# A helical minibinder against an AcrR family regulator

The starting design was a 66-residue helical minibinder, with its third helix lying along a largely helical patch of an AcrR family transcriptional regulator from Pseudomonadota. All structures and binding outcomes here are computer predictions, not laboratory measurements.

Target: MAAATSTREEVVDTLMQVFRDYGYDGASLSILSEATGLGRSSLYHYFPNGKSDMGTAVLLRAGEFVRDNMLAPLAAQGDPRARMQAFAAALDTFYAGGKNACLTNVFAVGEAGDLFGKRLGERLQILINALADVAHEAGFADADARRRAEDVVISIHGALVVSHAMGDTAIFRRVVGELAERLLGE

Starting binder: MSPELEKKLSDIFKEEFADKDVSGPDLDHILSSLLELSKKAVDEGNTEEQTIKFFKKLVEFDIKVY

Here is the predicted structure of the unmutated complex.
């Protein structure tokens, strides 16, 4: 019996980091094989359609984190500000304090955009809806709650882009620390 | 969480995913994850109604992937 090398989940987590580092189009099969330690036939065993299956698996795995750690706190009962604090903490983990590239950006352009762009947009809409629900529960009217929720999502993505371009994670950390006030303040 | 609530949540999940092209192992994984989050919500004092509403919001997110 051969010793187990990596679980499918561990392989997908490695693929996720490669896609963050190289982009979807830039992550060749050679790069993916080297990073996972799996030869081509082993990769095709897990991912019969090659890189598109790997991209799908990465987006599902990332989606699991978002569902469990961002959406779940927003959907939970309790103080709206405490729910936003949990959301912000999950963002900090997901983006490694602003060091990791946004997976939306990784998959939004090139071949990845054609394959995955619609699903990414639908997921963002659900996140915006969940944030708007929190603001509505805090007493803001529907139109205002939606605008505030959109601004939160815009702020996160803008902070990631600016922090990466400037090599300075302090901008991301400040924006994340202010999200509860952006959604719920007056 | 009571077996009765767990069955209700599982039935909701199965209905929502009934027409989705998802493998049996993937469905089992998703359901297990959602049930674990729901057990935590019950342990934290959520009512049955609150837990069902919470579960439905999370299922909606997963459906949009498929």

On the binder's helix 3, F54 rested on the target's A72, A75 and A76, L58 on R67, L71 and A72, and F61 among G63, V66, R67, L71, R123 and I126. The binder's K57 and D62 formed salt bridges with the target's D133 and R67, respectively. Helix 2 ran alongside, its H29 hydrogen-bonded to the target's E64.

Each mutant was built on, and compared with, the best design so far, called the template. Every change named below is in the binder.

## The C-terminal part of helix 3

The first mutant, K64→D, replaced a lysine that leaned on the target's I126. Predicted affinity fell. The aspartate still reached I126 but also sat against the target's E122. Bringing two acidic groups together is a likely cost, and aspartate is also less comfortable in a helix than lysine.

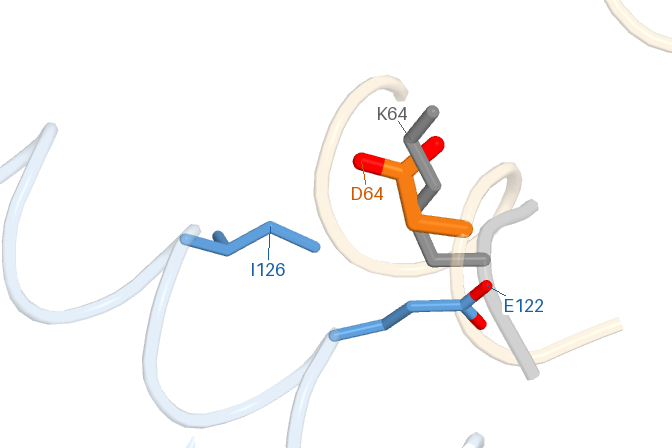
K64→D beside the target's E122 and I126, with the old side chain in gray, the new one in orange and target residues in blue. Dashes in these pictures mark polar contacts in a single prediction; some don't hold up in repeat predictions, and the text doesn't count them.

F61→W enlarged the aromatic ring that sat among the target's G63, V66, R67, L71, R123 and I126. This was predicted to improve binding, and the mutant became the template. Tryptophan kept all those neighbors and added a hydrogen bond to the backbone of G63, along with a backbone hydrogen bond involving R123. The binder's F54 lost touch with A76, and K57 with A75. Glycine leaves room beside the target's main chain, and tryptophan probably suited that space because it offers both a broad surface and a ring NH to donate.

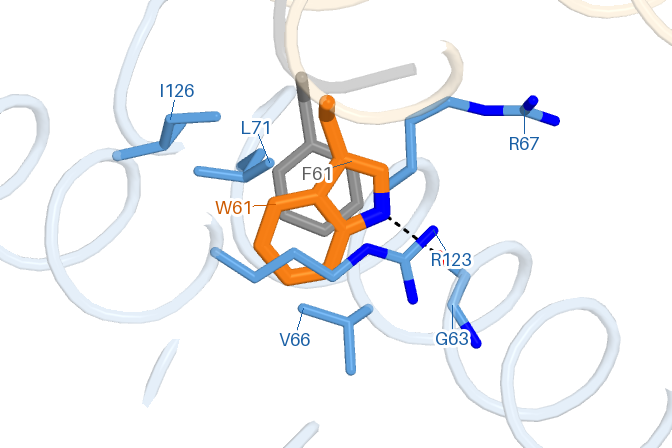
F61→W among the target's G63, V66, R67, L71, R123 and I126.

## The flanks of the interface

T47→S trimmed a loop residue that had no lasting contact with the target. Predicted affinity held level. Serine stayed clear of the target too, as might be expected of a conservative swap away from the interface. The binder's F54 regained the target's A76, but the template was kept.

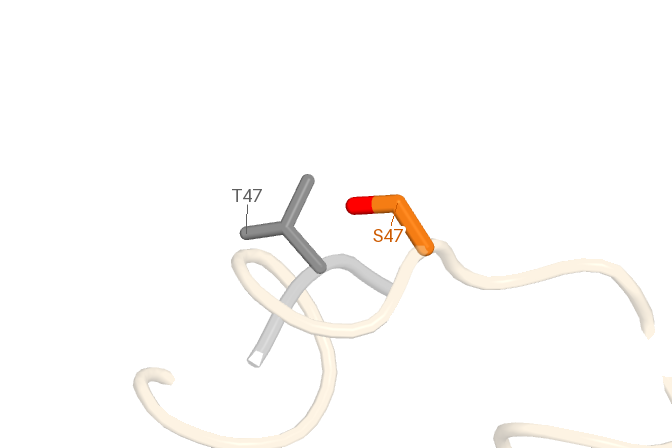
T47→S, with no target residue near enough to be drawn.

L37→F + F54→R + V65→I altered positions across the binding face. L37 had rested on the target's D68 and F54 on A72 and A75, while V65 lay against L60 and R123 and made a backbone hydrogen bond to R119. Predicted affinity fell sharply. F37 shifted to A72, R54 lay over A75 and A76, and I65 added the target's L59 to valine's contacts. A charged arginine seems a poor match for an alanine patch, but the extra bulk at 37 or 65 could also have been responsible.

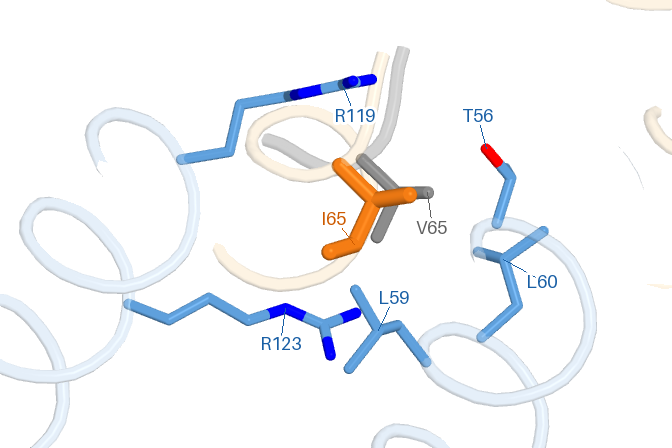
V65→I, one of the changes in this mutant, near the target's T56, L59, L60, R119 and R123.

At the binder's C-terminus, Y66→Q removed a ring that lay on the target's L60. The binding prediction hardly moved. Glutamine only grazed L60, the backbone hydrogen bonds from the binder's W61 to R123 and V65 to R119 disappeared, and K57 recovered its contact with A75. The terminal ring apparently contributed little, though the tyrosine stayed in the template.

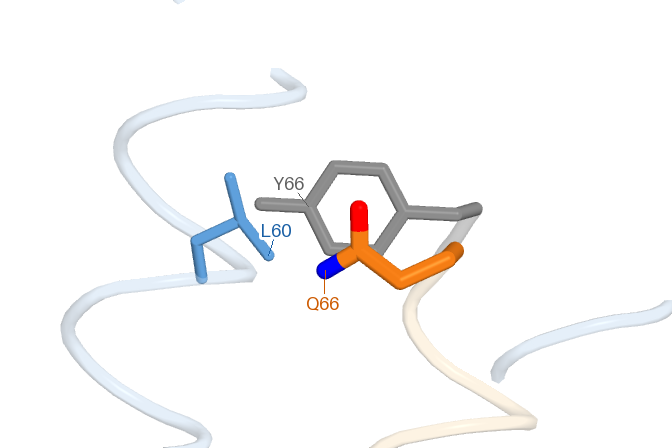
Y66→Q next to the target's L60.

F54→V put a small, branched side chain in place of the ring covering the target's A72 and A75. Predicted affinity was again about the same, and the change was not kept. Valine touched only A75, while the binder's S33 gained a hydrogen bond to the target's R67. An aromatic ring did not seem essential here, at least in this template.

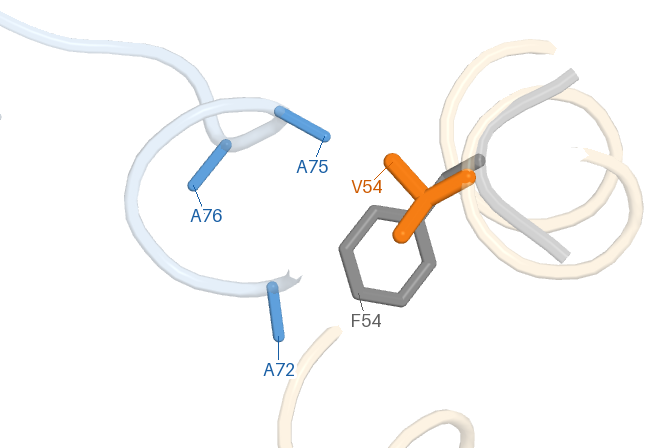
F54→V beside the target's A72, A75 and A76.

On helix 2, S33→D placed a negative charge where serine had just brushed the target's R67. It neither improved nor impaired predicted binding. The aspartate made a salt bridge with R67 but also came close to the target's negatively charged E64, so attraction and repulsion may have cancelled. Elsewhere, the binder's F54 regained A76 and W61 lost its backbone hydrogen bond to R123. The template kept its serine.

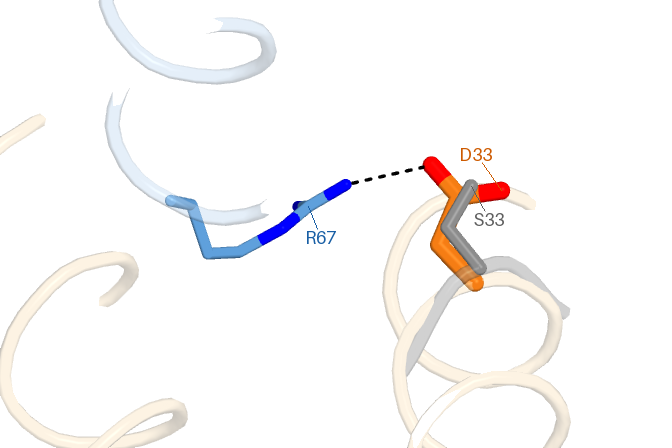
S33→D near the target's R67.

## Around the loop between helices 2 and 3

N46→M changed a loop residue that, in the current template, only skimmed the target's Q77. Predicted affinity rose, and methionine was carried forward alongside W61. It settled against Q77, and the binder's F54 again reached A76. A long, flexible, nonpolar side chain can probably cover this target loop better than a short amide can. The gain came despite the loss of W61's backbone hydrogen bond to R123, suggesting that this bond was dispensable.

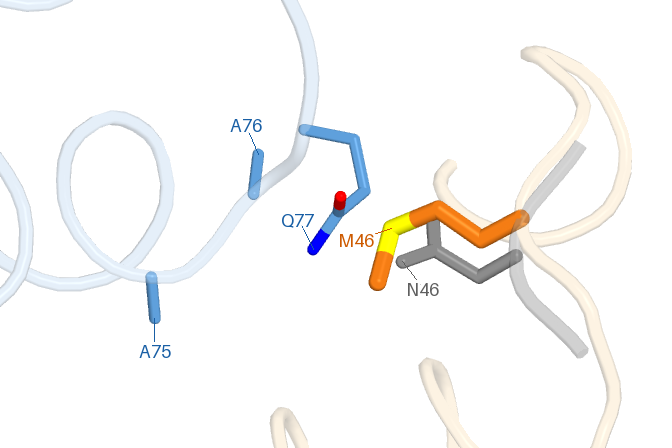
N46→M beside the target's A75, A76 and Q77.

Nearby on helix 2, A41→Q lengthened a residue that had not engaged the target. There was no real change in predicted affinity, so alanine stayed. Glutamine did reach the target's A76, but a polar side chain meeting a methyl group at the rim presumably had little to offer.

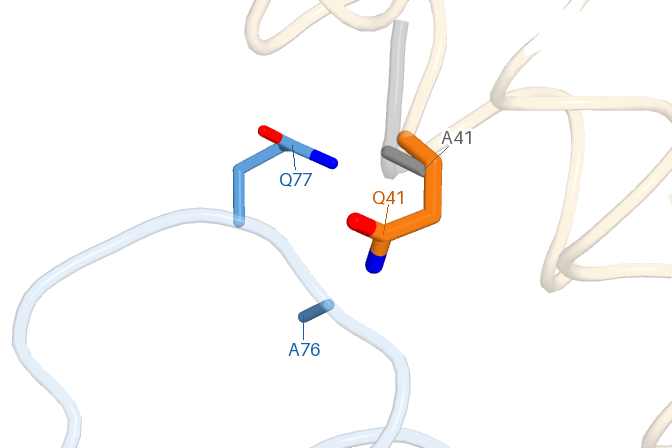
A41→Q near the target's A76 and Q77.

The next mutant was L34→Y + M46→F + E60→D. In the template, L34 touched the target's R67, M46 touched Q77, and E60 touched I126. The combination was predicted to impair binding severely. Y34 stayed on R67 and F46 spread over A76 and Q77, while the shorter D60 nearly let go of I126.

Contacts shifted elsewhere too. The binder's L37 gained A72, and both W61 and D62 formed bonds with R123, but Q50 lost Q77, F54 lost A76 and L58 lost L71. The rigid rings may have disturbed how the binder sat, or aspartate may have weakened helix 3. The changes were not tried separately, so the cause remained open.

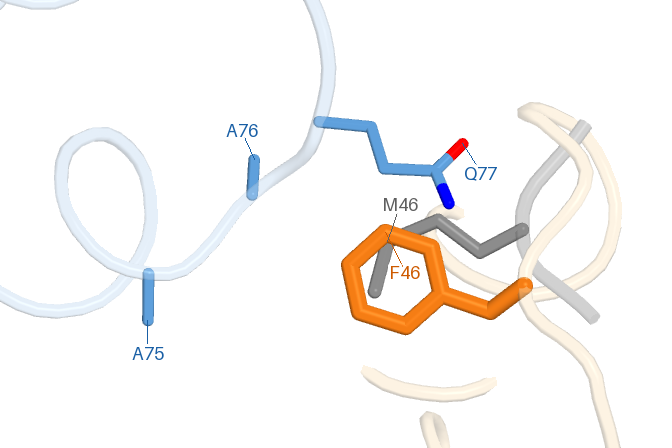
M46→F, one of the changes in this mutant, by the target's A75, A76 and Q77.

## Along the helical binding face

S33→A removed the hydroxyl from the serine at the fringe of the target's R67. Predicted affinity stayed where it was, and so did the template. Alanine made the same faint contact. With serine, aspartate and alanine all faring alike, this position appeared fairly tolerant.

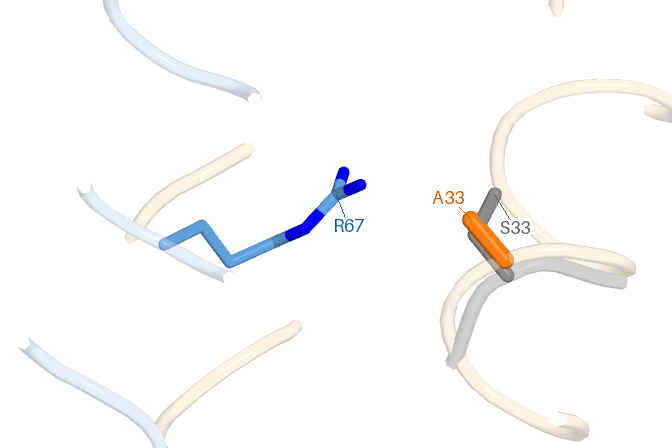
S33→A near the target's R67.

F54→L exchanged the ring, now spanning the target's A72, A75 and A76, for an aliphatic side chain. This time predicted affinity dropped. Leucine kept only a tenuous hold on A72 and A75, although the binder's S33 gained a hydrogen bond to R67. Poorer coverage of the alanines is a tempting explanation, but the smaller valine had been tolerated. That mutant predated M46, so the background may have mattered, and the contacts alone did not explain the difference.

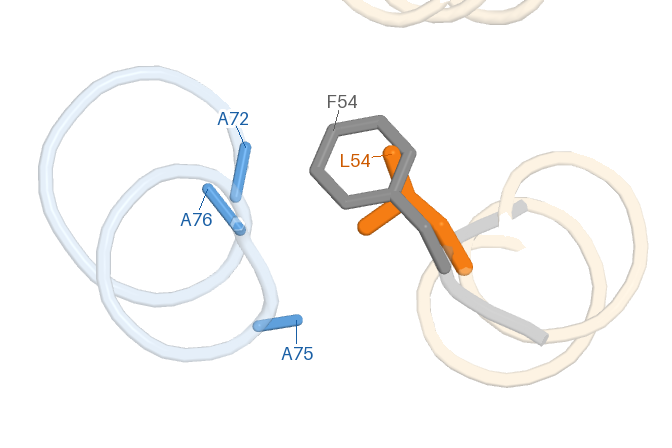
F54→L beside the target's A72, A75 and A76.

K57→T replaced the lysine that touched the target's A75 and formed a salt bridge with D133. The mutant was predicted to bind about as well as the template, which was retained. Threonine gave up both interactions and leaned on the target's L71 instead. Either the salt bridge was worth little, as is common for charge pairs exposed to water, or the new nonpolar contact made up for it.

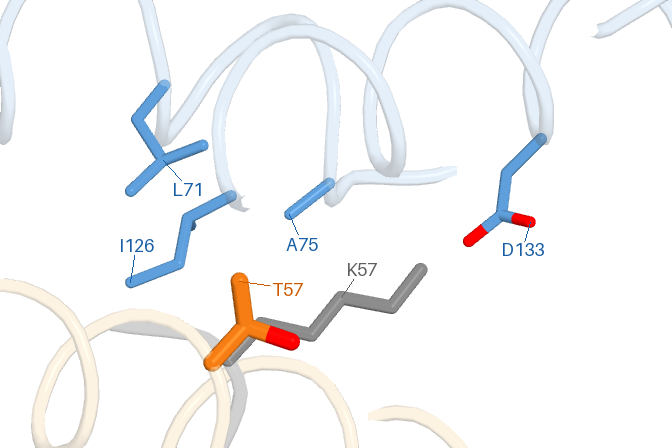
K57→T among the target's L71, A75, I126 and D133.

W61→F restored the original residue at the position where tryptophan filled the site around the target's V66, R67 and L71 and hydrogen-bonded to G63. The reversal was predicted to impair binding. Phenylalanine touched the same target residues but could not make the hydrogen bond. Tryptophan had now been favored in both directions and on different templates, supporting the idea that its ring NH, perhaps together with its size, mattered.

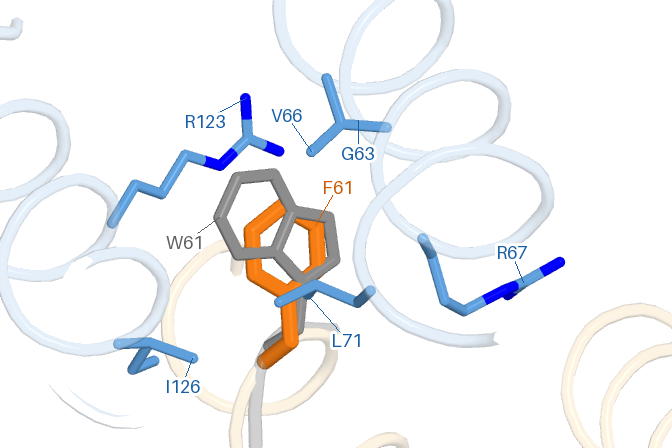
W61→F among the target's G63, V66, R67, L71, R123 and I126.

In L37→M + F54→W + K57→A, the outgoing leucine had touched the target's D68, the phenylalanine A72, A75 and A76, and the lysine A75 and D133. A large fall in predicted affinity followed. M37 stayed on D68, W54 hydrogen-bonded to the backbone of A72 but lost A76, and A57 no longer reached the target. Tryptophan may have fitted the alanine patch poorly, and alanine, unlike threonine, offered nothing in place of the lysine's contacts. No single change could be blamed, but a new hydrogen bond was evidently no guarantee of a better prediction.

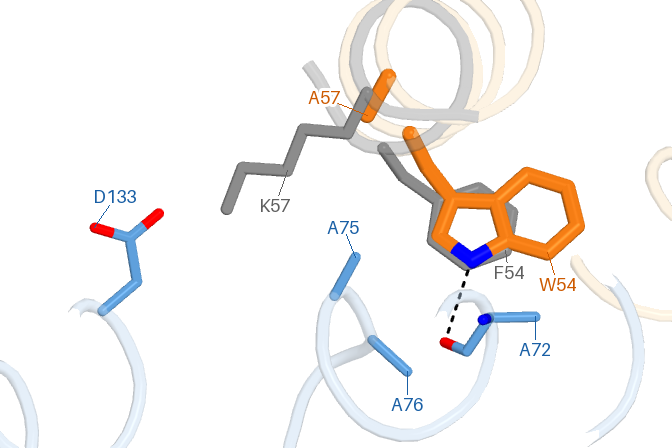
F54→W and K57→A, two of this mutant's changes, with the target's A72, A75, A76 and D133.

S33→A + I63→A + V65→A introduced alanine on both helices. S33 had brushed the target's R67 and I63 had no consistent partner on the target, while V65 lay against L60 and R123 with its backbone hydrogen-bonded to R119. Predicted affinity rose, making this mutant the new template.

A33 still grazed R67, A63 stayed off the target, and A65 kept only the bond to R119. The binder's W61 regained its backbone hydrogen bond to R123, while L34 and L37 lost their contacts with R67 and D68. Since S33→A alone had been neutral, the gain probably involved 63, 65 or the combination. Alanine favors helices more than isoleucine or valine does, so it may have steadied the end of helix 3 or let it sit more comfortably. The contacts offered no clear explanation.

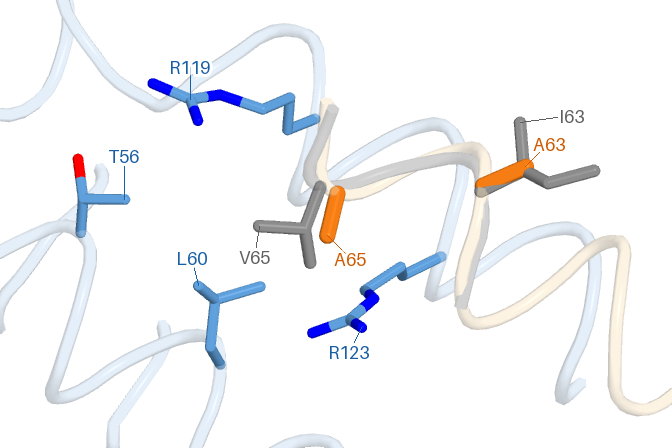
V65→A and I63→A, two of this mutant's changes, with the target's T56, L60, R119 and R123.

## What the target wants from a binder

The best design overall carried S33→A + N46→M + F61→W + I63→A + V65→A. Its modelled interface was confident, and its predicted affinity was far above that of the starting design.

Final binder: MSPELEKKLSDIFKEEFADKDVSGPDLDHILSALLELSKKAVDEGMTEEQTIKFFKKLVEWDAKAY

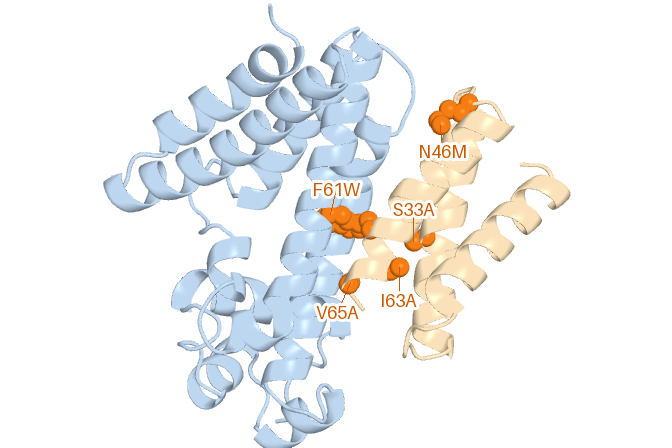
The final complex, with the target in pale blue, the binder in pale orange and side chains that differ from the start as orange spheres.

The predictions favor an interface carried by the binder's helix 3 and the loop before it. The clearest preference is for tryptophan at 61, filling the site between the target's G63, V66, R67, L71, R123 and I126 and hydrogen-bonding to the backbone of G63. At 46, they favor a flexible, nonpolar methionine against the target's A76 and Q77. Phenylalanine is the safest choice at 54 over the alanine patch, though valine was tolerated in an earlier template. Alanines at 63 and 65 are favored as part of a set.

The binder's L58 on the target's L71, D62 paired with R67, Q50 on Q77 and H29 bonded to E64 all remained in the final model, but their importance went untested. Binder positions 33, 41, 47, 57 and 66 accepted the single changes tried with little predicted effect.

The predictions argue against aspartate at binder position 64, beside the target's E122, and against leucine at 54. Mutants combining several changes that included bulkier side chains at 34, 37, 46 or 54 fared especially badly, although no one residue could be singled out. Extra contacts alone did not reliably raise predicted affinity on this surface.